# Side-chain swaps in a minibinder against a cupin domain protein

The target is a cupin domain-containing protein from a candidate division WOR-3 bacterium.

Target sequence: MKIKKIEEVKPEIPQMPGTKNVTIQWLFTKNDGAPHYAMRLFTIKPGGEIPVHSHTDMEHEILIIEGEAMMKDGISEVLVKRGDALLILPNEKHGFTNNSNIPFRFICVIPLLK

Starting design, the first template: SRERRIARLQARLGRYENASDFAAEVMRTDEFKAMEKSGKPADKRAVKKTRDNWADLSARIDRTQAKIYRLKQ

Computed backbone of the complex, before any changes:
Amino acid sequence: MKIKKIEEVKPEIPQMPGTKNVTIQWLFTKNDGAPHYAMRLFTIKPGGEIPVHSHTDMEHEILIIEGEAMMKDGISEVLVKRGDALLILPNEKHGFTNNSNIPFRFICVIPLLK
Amino acid sequence: SRERRIARLQARLGRYENASDFAAEVMRTDEFKAMEKSGKPADKRAVKKTRDNWADLSARIDRTQAKIYRLKQ
Repeated sequence: MKIKKIEEVKPEIPQMPGTKNVTIQWLFTKNDGAPHYAMRLFTIKPGGEIPVHSHTDMEHEILIIEGEAMMKDGISEVLVKRGDALLILPNEKHGFTNNSNIPFRFICVIPLLK
Repeated sequence: SRERRIARLQARLGRYENASDFAAEVMRTDEFKAMEKSGKPADKRAVKKTRDNWADLSARIDRTQAKIYRLKQ
């Protein structure tokens, strides 16, 4: 069994074109012995953004733990906030814009491929 | 100690592998694939930056694995 305190996991800058004021914390991955899923914590600072994108080969299971943001799917926008859970299926466009004045933070679980 | 050095290298290896997996995730997006085809200078720079980052991480992974292997012998 492994327990991590999120404040002790080093935030890193995700290398993705178009991201602004975003960090990622790798909570559990295959390198921790997790065989099926990776659990990541994303933080989007006020005014920050993850641009709209999609993948053909994975889903994202998301739980919002702090703040609010506009979730964009390329057609419409919806406000999402702490306590909301999102399932993003393969090929579904998604992005986030934090127009608020507090951090927007969410847990993102993806399957390990390959 | 040797065990402490191995643990530090394993932690570093994990960080490189996580970043490498994320770069692969980015390169598999439809938007990245569109940038690969666009021909615009800004898109070419963004594609090159992502690919170079992935190649650099791959090299760091290989070297770190080799260091761990040698310390365990």

All structures and binding effects here are computed estimates that only experiments could confirm.

## 1. D21N

Following D21N, predicted binding to the target is reduced. D21, in the binder's first helix, forms a salt bridge with target K30. Asparagine has nearly the same shape but no charge, and the candidate cannot be placed reliably on the target. Loss of the charge pair is the likely cause, and the template keeps D21.

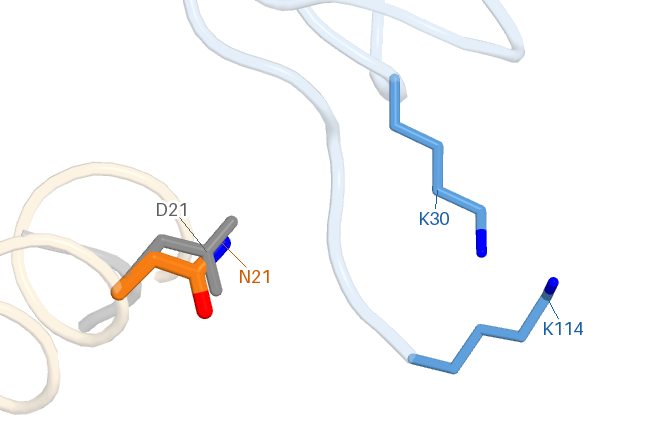
D21N near target K30 and K114, with the old side chain in gray, the new one in orange and target residues in blue. Only one of the repeated predictions is pictured each time, with dashes for its possible hydrogen bonds; the discussion ignores those that don't recur across predictions.

## 2. V26L

The V26L swap severely compromises predicted affinity. Binder V26, also in the first helix, rests against target M16, whereas the leucine candidate has no dependable bound structure. Both side chains are hydrophobic, which suggests that the difficulty lies in leucine's longer reach or different branching. V26 stays.

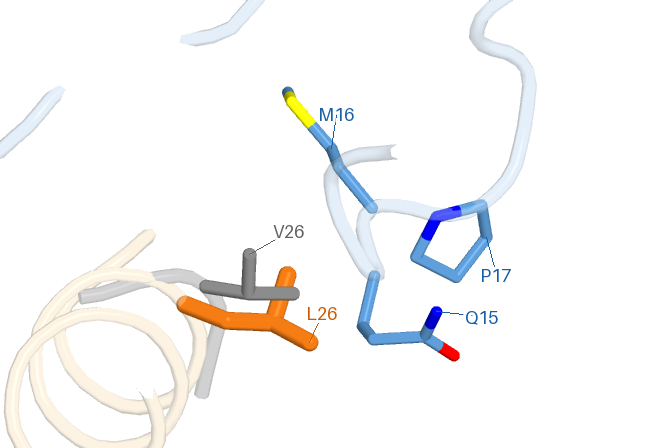
V26L beside target Q15, M16 and P17.

## 3. E25D

For E25D, the computed effect on binding is negligible. In the first helix, binder E25 forms a salt bridge with target R40 and meets target H55 through packing and a backbone hydrogen bond. The shorter aspartate only grazes target H55, M58 and I110.

Binder T29 also loses its contact with target H53, and binder D30 its backbone hydrogen bond with target S54, while binder N53 gains a contact with target Q15. The contacts do not explain why these losses cost so little. The template is unchanged.

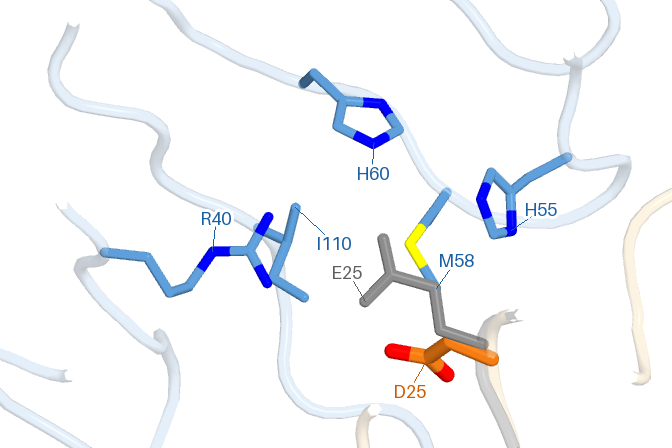
E25D among target R40, H55, M58, H60 and I110.

## 4. D21T

The D21T candidate's predicted affinity sinks below the template's. Threonine can hydrogen bond, but it cannot reproduce the salt bridge to target K30, and the binding mode becomes uncertain. As with asparagine, polarity without charge appears insufficient, and the swap is dropped.

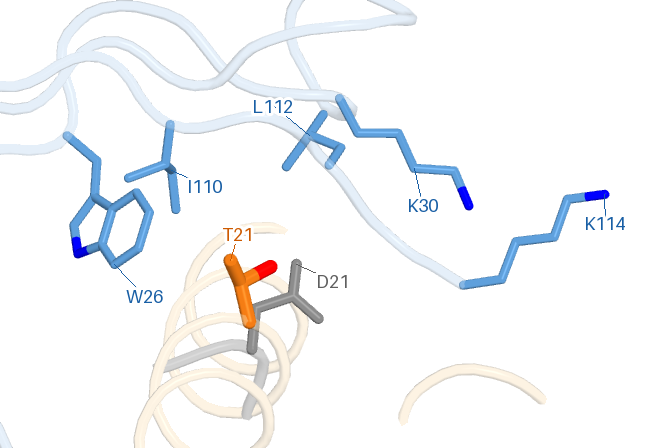
D21T with target W26, K30, I110, L112 and K114.

## 5. D21I

Following D21I, modelled binding is weaker. A hydrophobic side chain replaces the partner of target K30, and no trustworthy complex emerges. An amide, a hydroxyl and a hydrocarbon all fare worse than aspartate here, which points to the negative charge as the useful feature. D21 is retained.

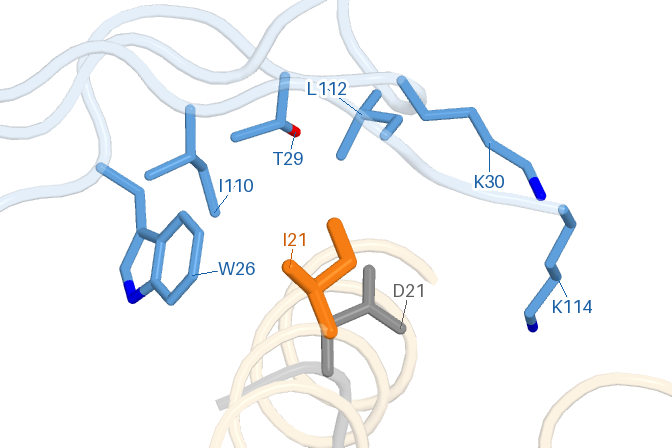
D21I with target W26, T29, K30, I110, L112 and K114.

## 6. N18E

The N18E swap sharply lowers predicted affinity. From the first helix, binder N18 lies against target W26 and T29 and hydrogen bonds to target T29 and N31. The glutamate candidate has no well-defined placement. Glutamate is longer, charged and unable to donate a hydrogen bond, so it probably fits poorly where the small amide both packs and bonds. The template keeps N18.

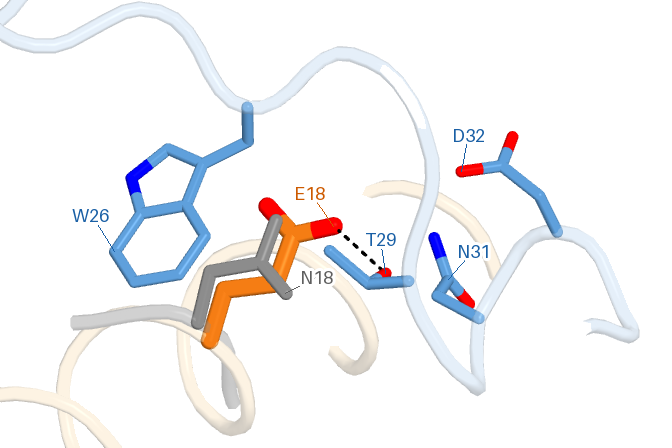
N18E near target W26, T29, N31 and D32.

## 7. N18S/F22R

For N18S/F22R, the predicted effect is strongly unfavorable. Binder F22, a helical turn beyond N18, sits in a largely nonpolar patch formed by target P14, Q15, M16, I24, W26 and F42. Arginine would bring a charge into that patch, while serine may be too short to maintain N18's contacts. The complex cannot be modelled with confidence, and neither swap can be blamed separately. Both are discarded.

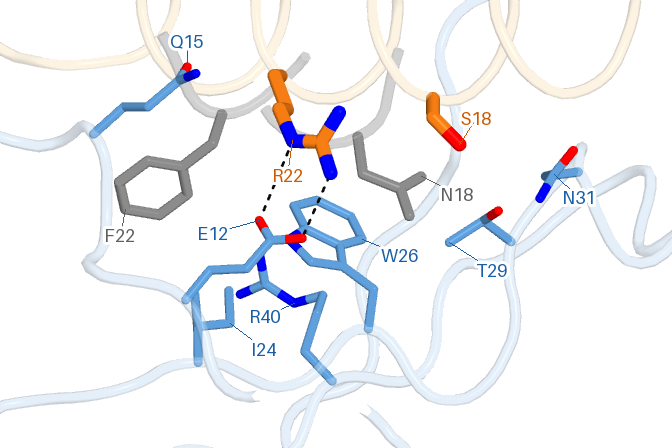
N18S/F22R with target E12, Q15, I24, W26, T29, N31 and R40.

## 8. A19M

The A19M candidate's predicted affinity rises above the template's. Binder A19, in the first helix, makes no lasting contact, whereas methionine reaches target W26. Its long, flexible, nonpolar side chain plausibly extends the hydrophobic contact around F22.

The gain comes even though binder F22 loses touch with target Q15 and binder R15 approaches the similarly charged target K10. A19M is carried forward in the new template.

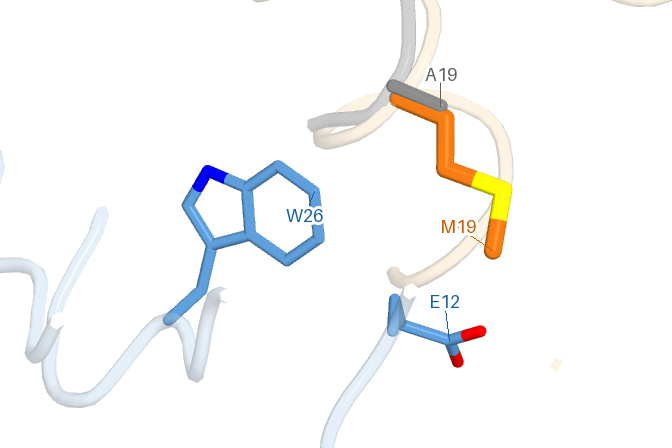
A19M beside target E12 and W26.

## 9. E17T/N18Q

Following E17T/N18Q, computed binding is greatly reduced. In the template, binder E17 leans on target N31, and N18 hydrogen bonds to target T29 and N31 while resting on W26. The candidate yields no reliable bound arrangement. Glutamine keeps the amide but holds it farther out, which could spoil those bonds. Threonine, less suited to a helix than glutamate, may also contribute. Neither swap is kept.

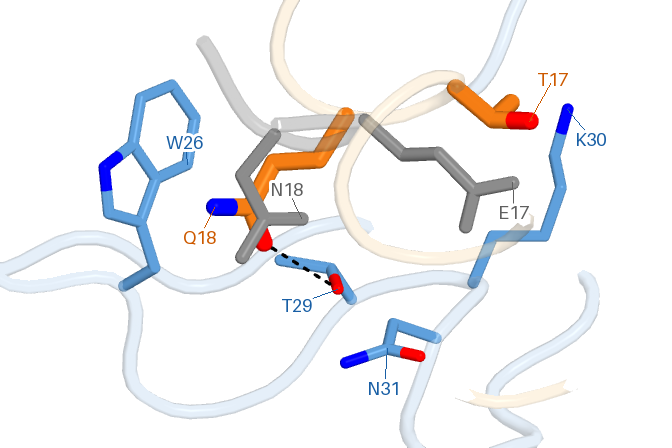
E17T/N18Q near target W26, T29, K30 and N31.

## 10. A11E

The A11E swap leaves predicted affinity essentially intact. Position 11 belongs to the binder's first helix, but neither alanine nor glutamate there contacts the target consistently. The added charge apparently has no partner to attract or repel, and the template keeps A11.

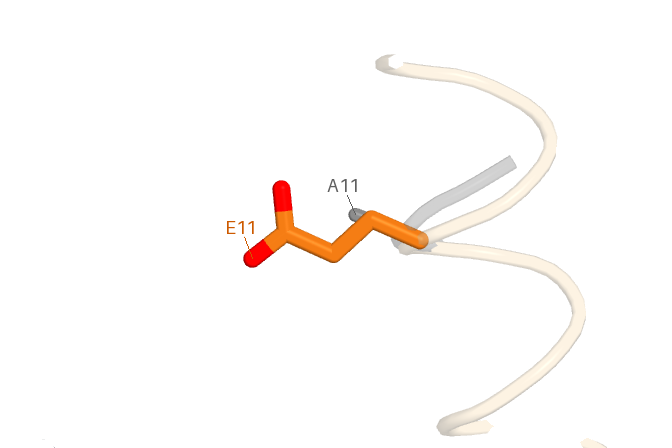
A11E, with no target residue close enough to be drawn.

## 11. A23V/R28E

For A23V/R28E, the predicted effect is favorable. Both positions are in the first helix. Binder A23 has no steady partner, while the larger valine meets target Q15. R28E gives up a salt bridge with target D57 and forms nothing lasting in its place. Nearby, binder M19 gains contacts with target P14 and Q15, and binder R15 with target E12.

Closer packing along this target loop may outweigh the lost charge pair, although the swaps' separate contributions are unknown. Both join A19M in the template.

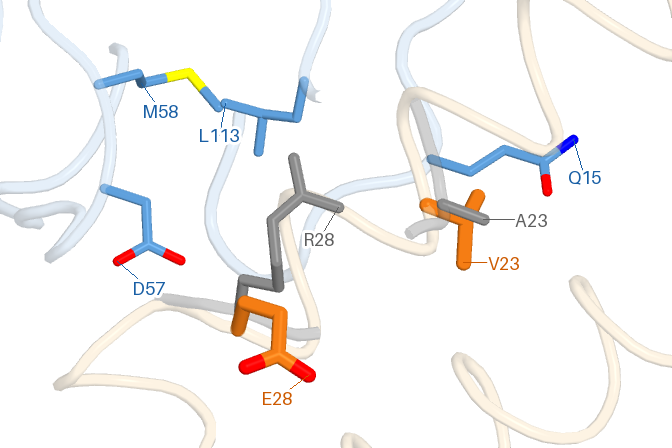
A23V/R28E with target Q15, D57, M58 and L113.

## 12. F22W

The F22W candidate's predicted affinity falls far below the template's. Binder F22 nestles among target P14, M16, I24, W26 and F42, but with tryptophan no convincing complex is obtained. Aromatic character is therefore not enough, and the larger double ring probably exceeds the available space. F22 stays.

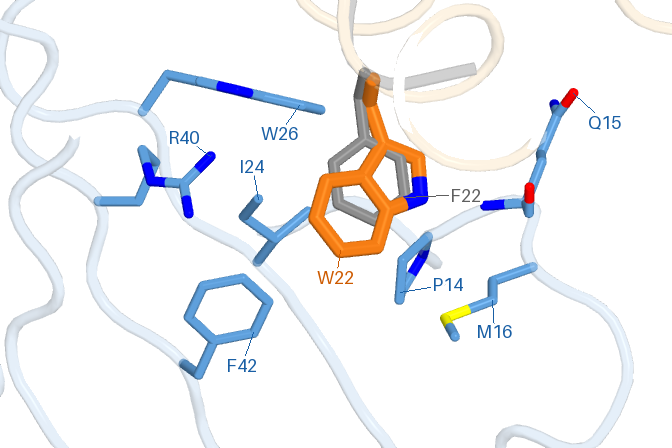
F22W among target P14, Q15, M16, I24, W26, R40 and F42.

## 13. M19G

Following M19G, predicted binding is much weaker. Binder M19 spans target E12, P14, Q15 and W26, and glycine preserves none of this. Binder R15 also loses target E12, and the renewed contact between binder F22 and target Q15 does not compensate. The result supports a packing role for methionine, though glycine may also destabilize the helix. M19 is retained.

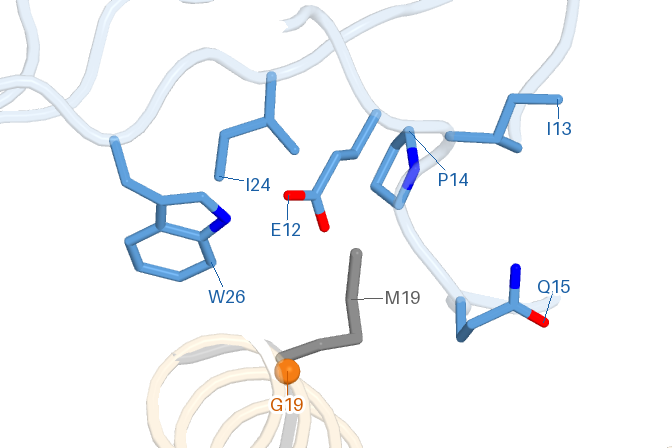
M19G with target E12, I13, P14, Q15, I24 and W26.

## 14. M19V/V26L

The M19V/V26L pair heavily compromises computed affinity. It alters both the binder residue covering target E12, P14, Q15 and W26 and the one touching target M16, leaving the binding mode unresolved. Valine lacks methionine's reach, but V26L alone causes a large predicted loss in candidate 2, so this result says little about position 19. The template is unchanged.

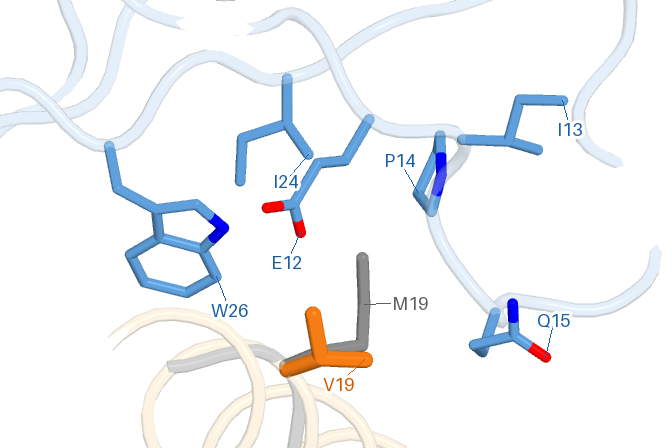
The M19V swap beside target E12, I13, P14, Q15, I24 and W26.

## 15. E17D/F22Y

For E17D/F22Y, the predicted effect is unfavorable. Binder E17 only brushes target N31 in the template, whereas aspartate packs against it, hydrogen bonds to it and forms a salt bridge with target K30. Tyrosine retains F22's contacts with target P14, M16, I24, W26 and F42.

These contacts do not account for the decline. Burying tyrosine's hydroxyl in a nonpolar patch could be costly, as could aspartate's lower helix propensity, but neither swap is isolated. Both are dropped.

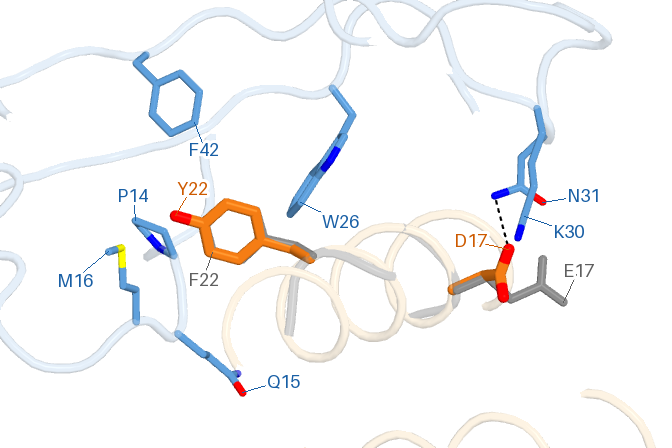
E17D/F22Y with target P14, Q15, M16, W26, K30, N31 and F42.

## 16. F22R/N53T

The F22R/N53T candidate's predicted affinity lies well below the template's. Arginine displaces the ring in the target's hydrophobic patch, and threonine replaces binder N53, which touches target Q15 from the third helix. No dependable structure results. F22R is shared with candidate 7, making a buried charge the leading suspect, although it is accompanied by another swap in both cases. The pair is not adopted.

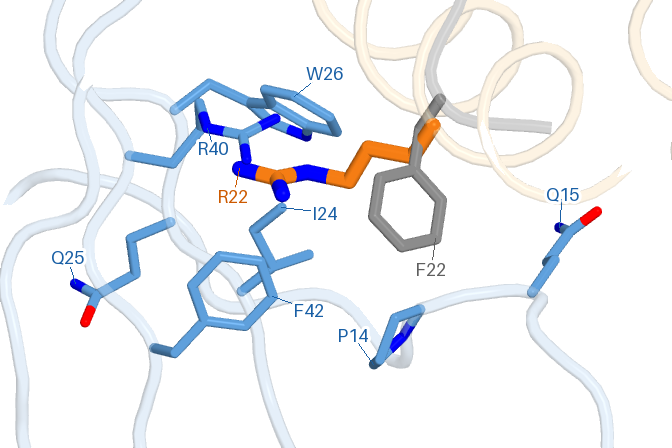
F22R, laid onto the earlier design's pose, with target P14, Q15, I24, Q25, W26, R40 and F42.

## 17. M35R

Following M35R, modelled binding is about the same. Binder M35, in the second helix, lies against target P17, and arginine does too, presumably through the hydrocarbon part of its side chain. Elsewhere, binder D30 gains a salt bridge with target K93 and binder R15 loses its contact with target E12. With no clear net benefit, M35 stays.

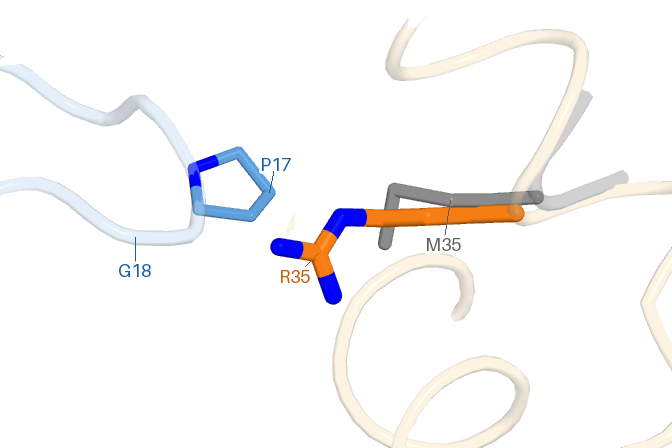
M35R next to target P17 and G18.

## 18. M19N/D30S

The M19N/D30S pair cuts predicted affinity steeply. Asparagine at binder position 19 hydrogen bonds to target E12 and still touches W26, but loses P14 and Q15. In the second helix, binder D30 grips target S54 through packing and both backbone and side-chain hydrogen bonding, whereas serine retains only part of that bonding. Binder A46 also loses target P17, while F22 regains target Q15.

Both swapped sites appear loosened, so the loss cannot be assigned to either one. Neither swap is carried forward.

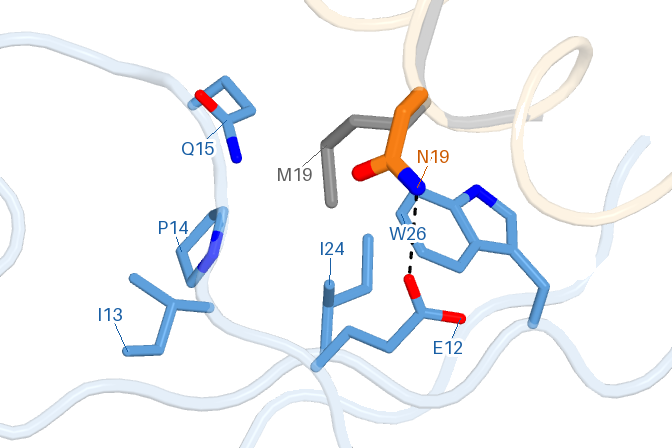
The M19N swap near target E12, I13, P14, Q15, I24 and W26.

## 19. E31Y

For E31Y, the predicted effect is strongly favorable. In the template, binder E31 in the second helix only skims target V52 and H53. Tyrosine settles against target M16, P17, P51 and H53 and hydrogen bonds to the backbone of P17. Its ring probably suits these proline-rich surfaces better than a carboxylate, while still offering a polar tip.

Neighboring binder residues engage as well: D30 contacts target H53 and forms a salt bridge with K93, and F32 meets target P17. E31Y enters the template.

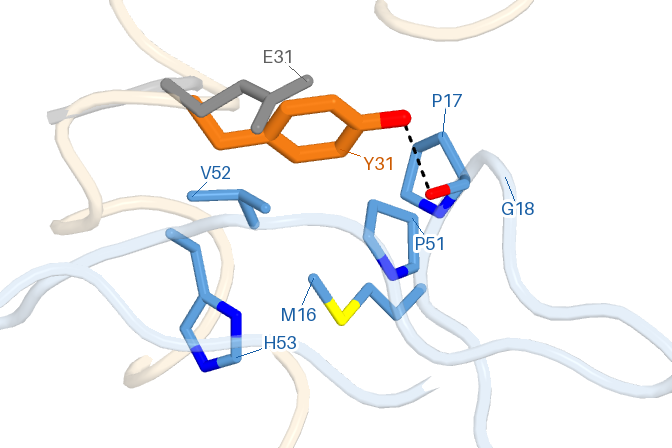
E31Y among target M16, P17, G18, P51, V52 and H53.

## What the predictions favor

The best design overall is candidate 19, which carries A19M/A23V/R28E/E31Y. Its predicted binding is far better than that of the starting design, and its interface is modelled with confidence.

Final sequence: SRERRIARLQARLGRYENMSDFVAEVMETDYFKAMEKSGKPADKRAVKKTRDNWADLSARIDRTQAKIYRLKQ

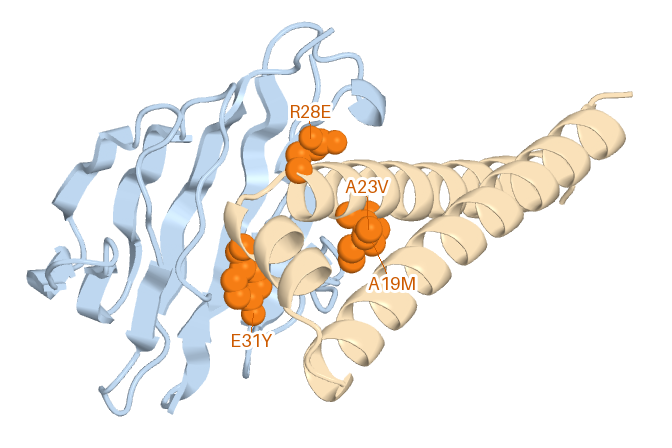
The whole final complex, with the target in pale blue, the binder in pale orange and the side chains that differ from the start as orange spheres.

The predictions favor well-fitted packing along the target loop from E12 to P17 and the adjoining strands. Binder position 22 suits phenylalanine, position 19 a long nonpolar side chain such as methionine, and position 26 a compact valine. At position 31, tyrosine bridges that loop and target P51 and H53, giving the largest predicted gain.

The favored polar groups are asparagine at binder position 18, bonded to target T29 and N31, and aspartate at 30, bonded to target S54, although the latter is changed only within a pair. Aspartate at 21 also outperforms the neutral replacements tried, even though its salt bridge is not a steady feature of the final model. A23V/R28E is supported only jointly, while A11E, E25D and M35R make little difference.

The predictions argue against tryptophan at binder position 22, leucine at 26, glycine at 19 and glutamate at 18. Arginine or tyrosine at 22 is also suspect, on evidence from paired swaps. The clearest modelled gains come from placing a larger nonpolar or aromatic side chain where the original makes little contact, while leaving the closely fitted residues alone.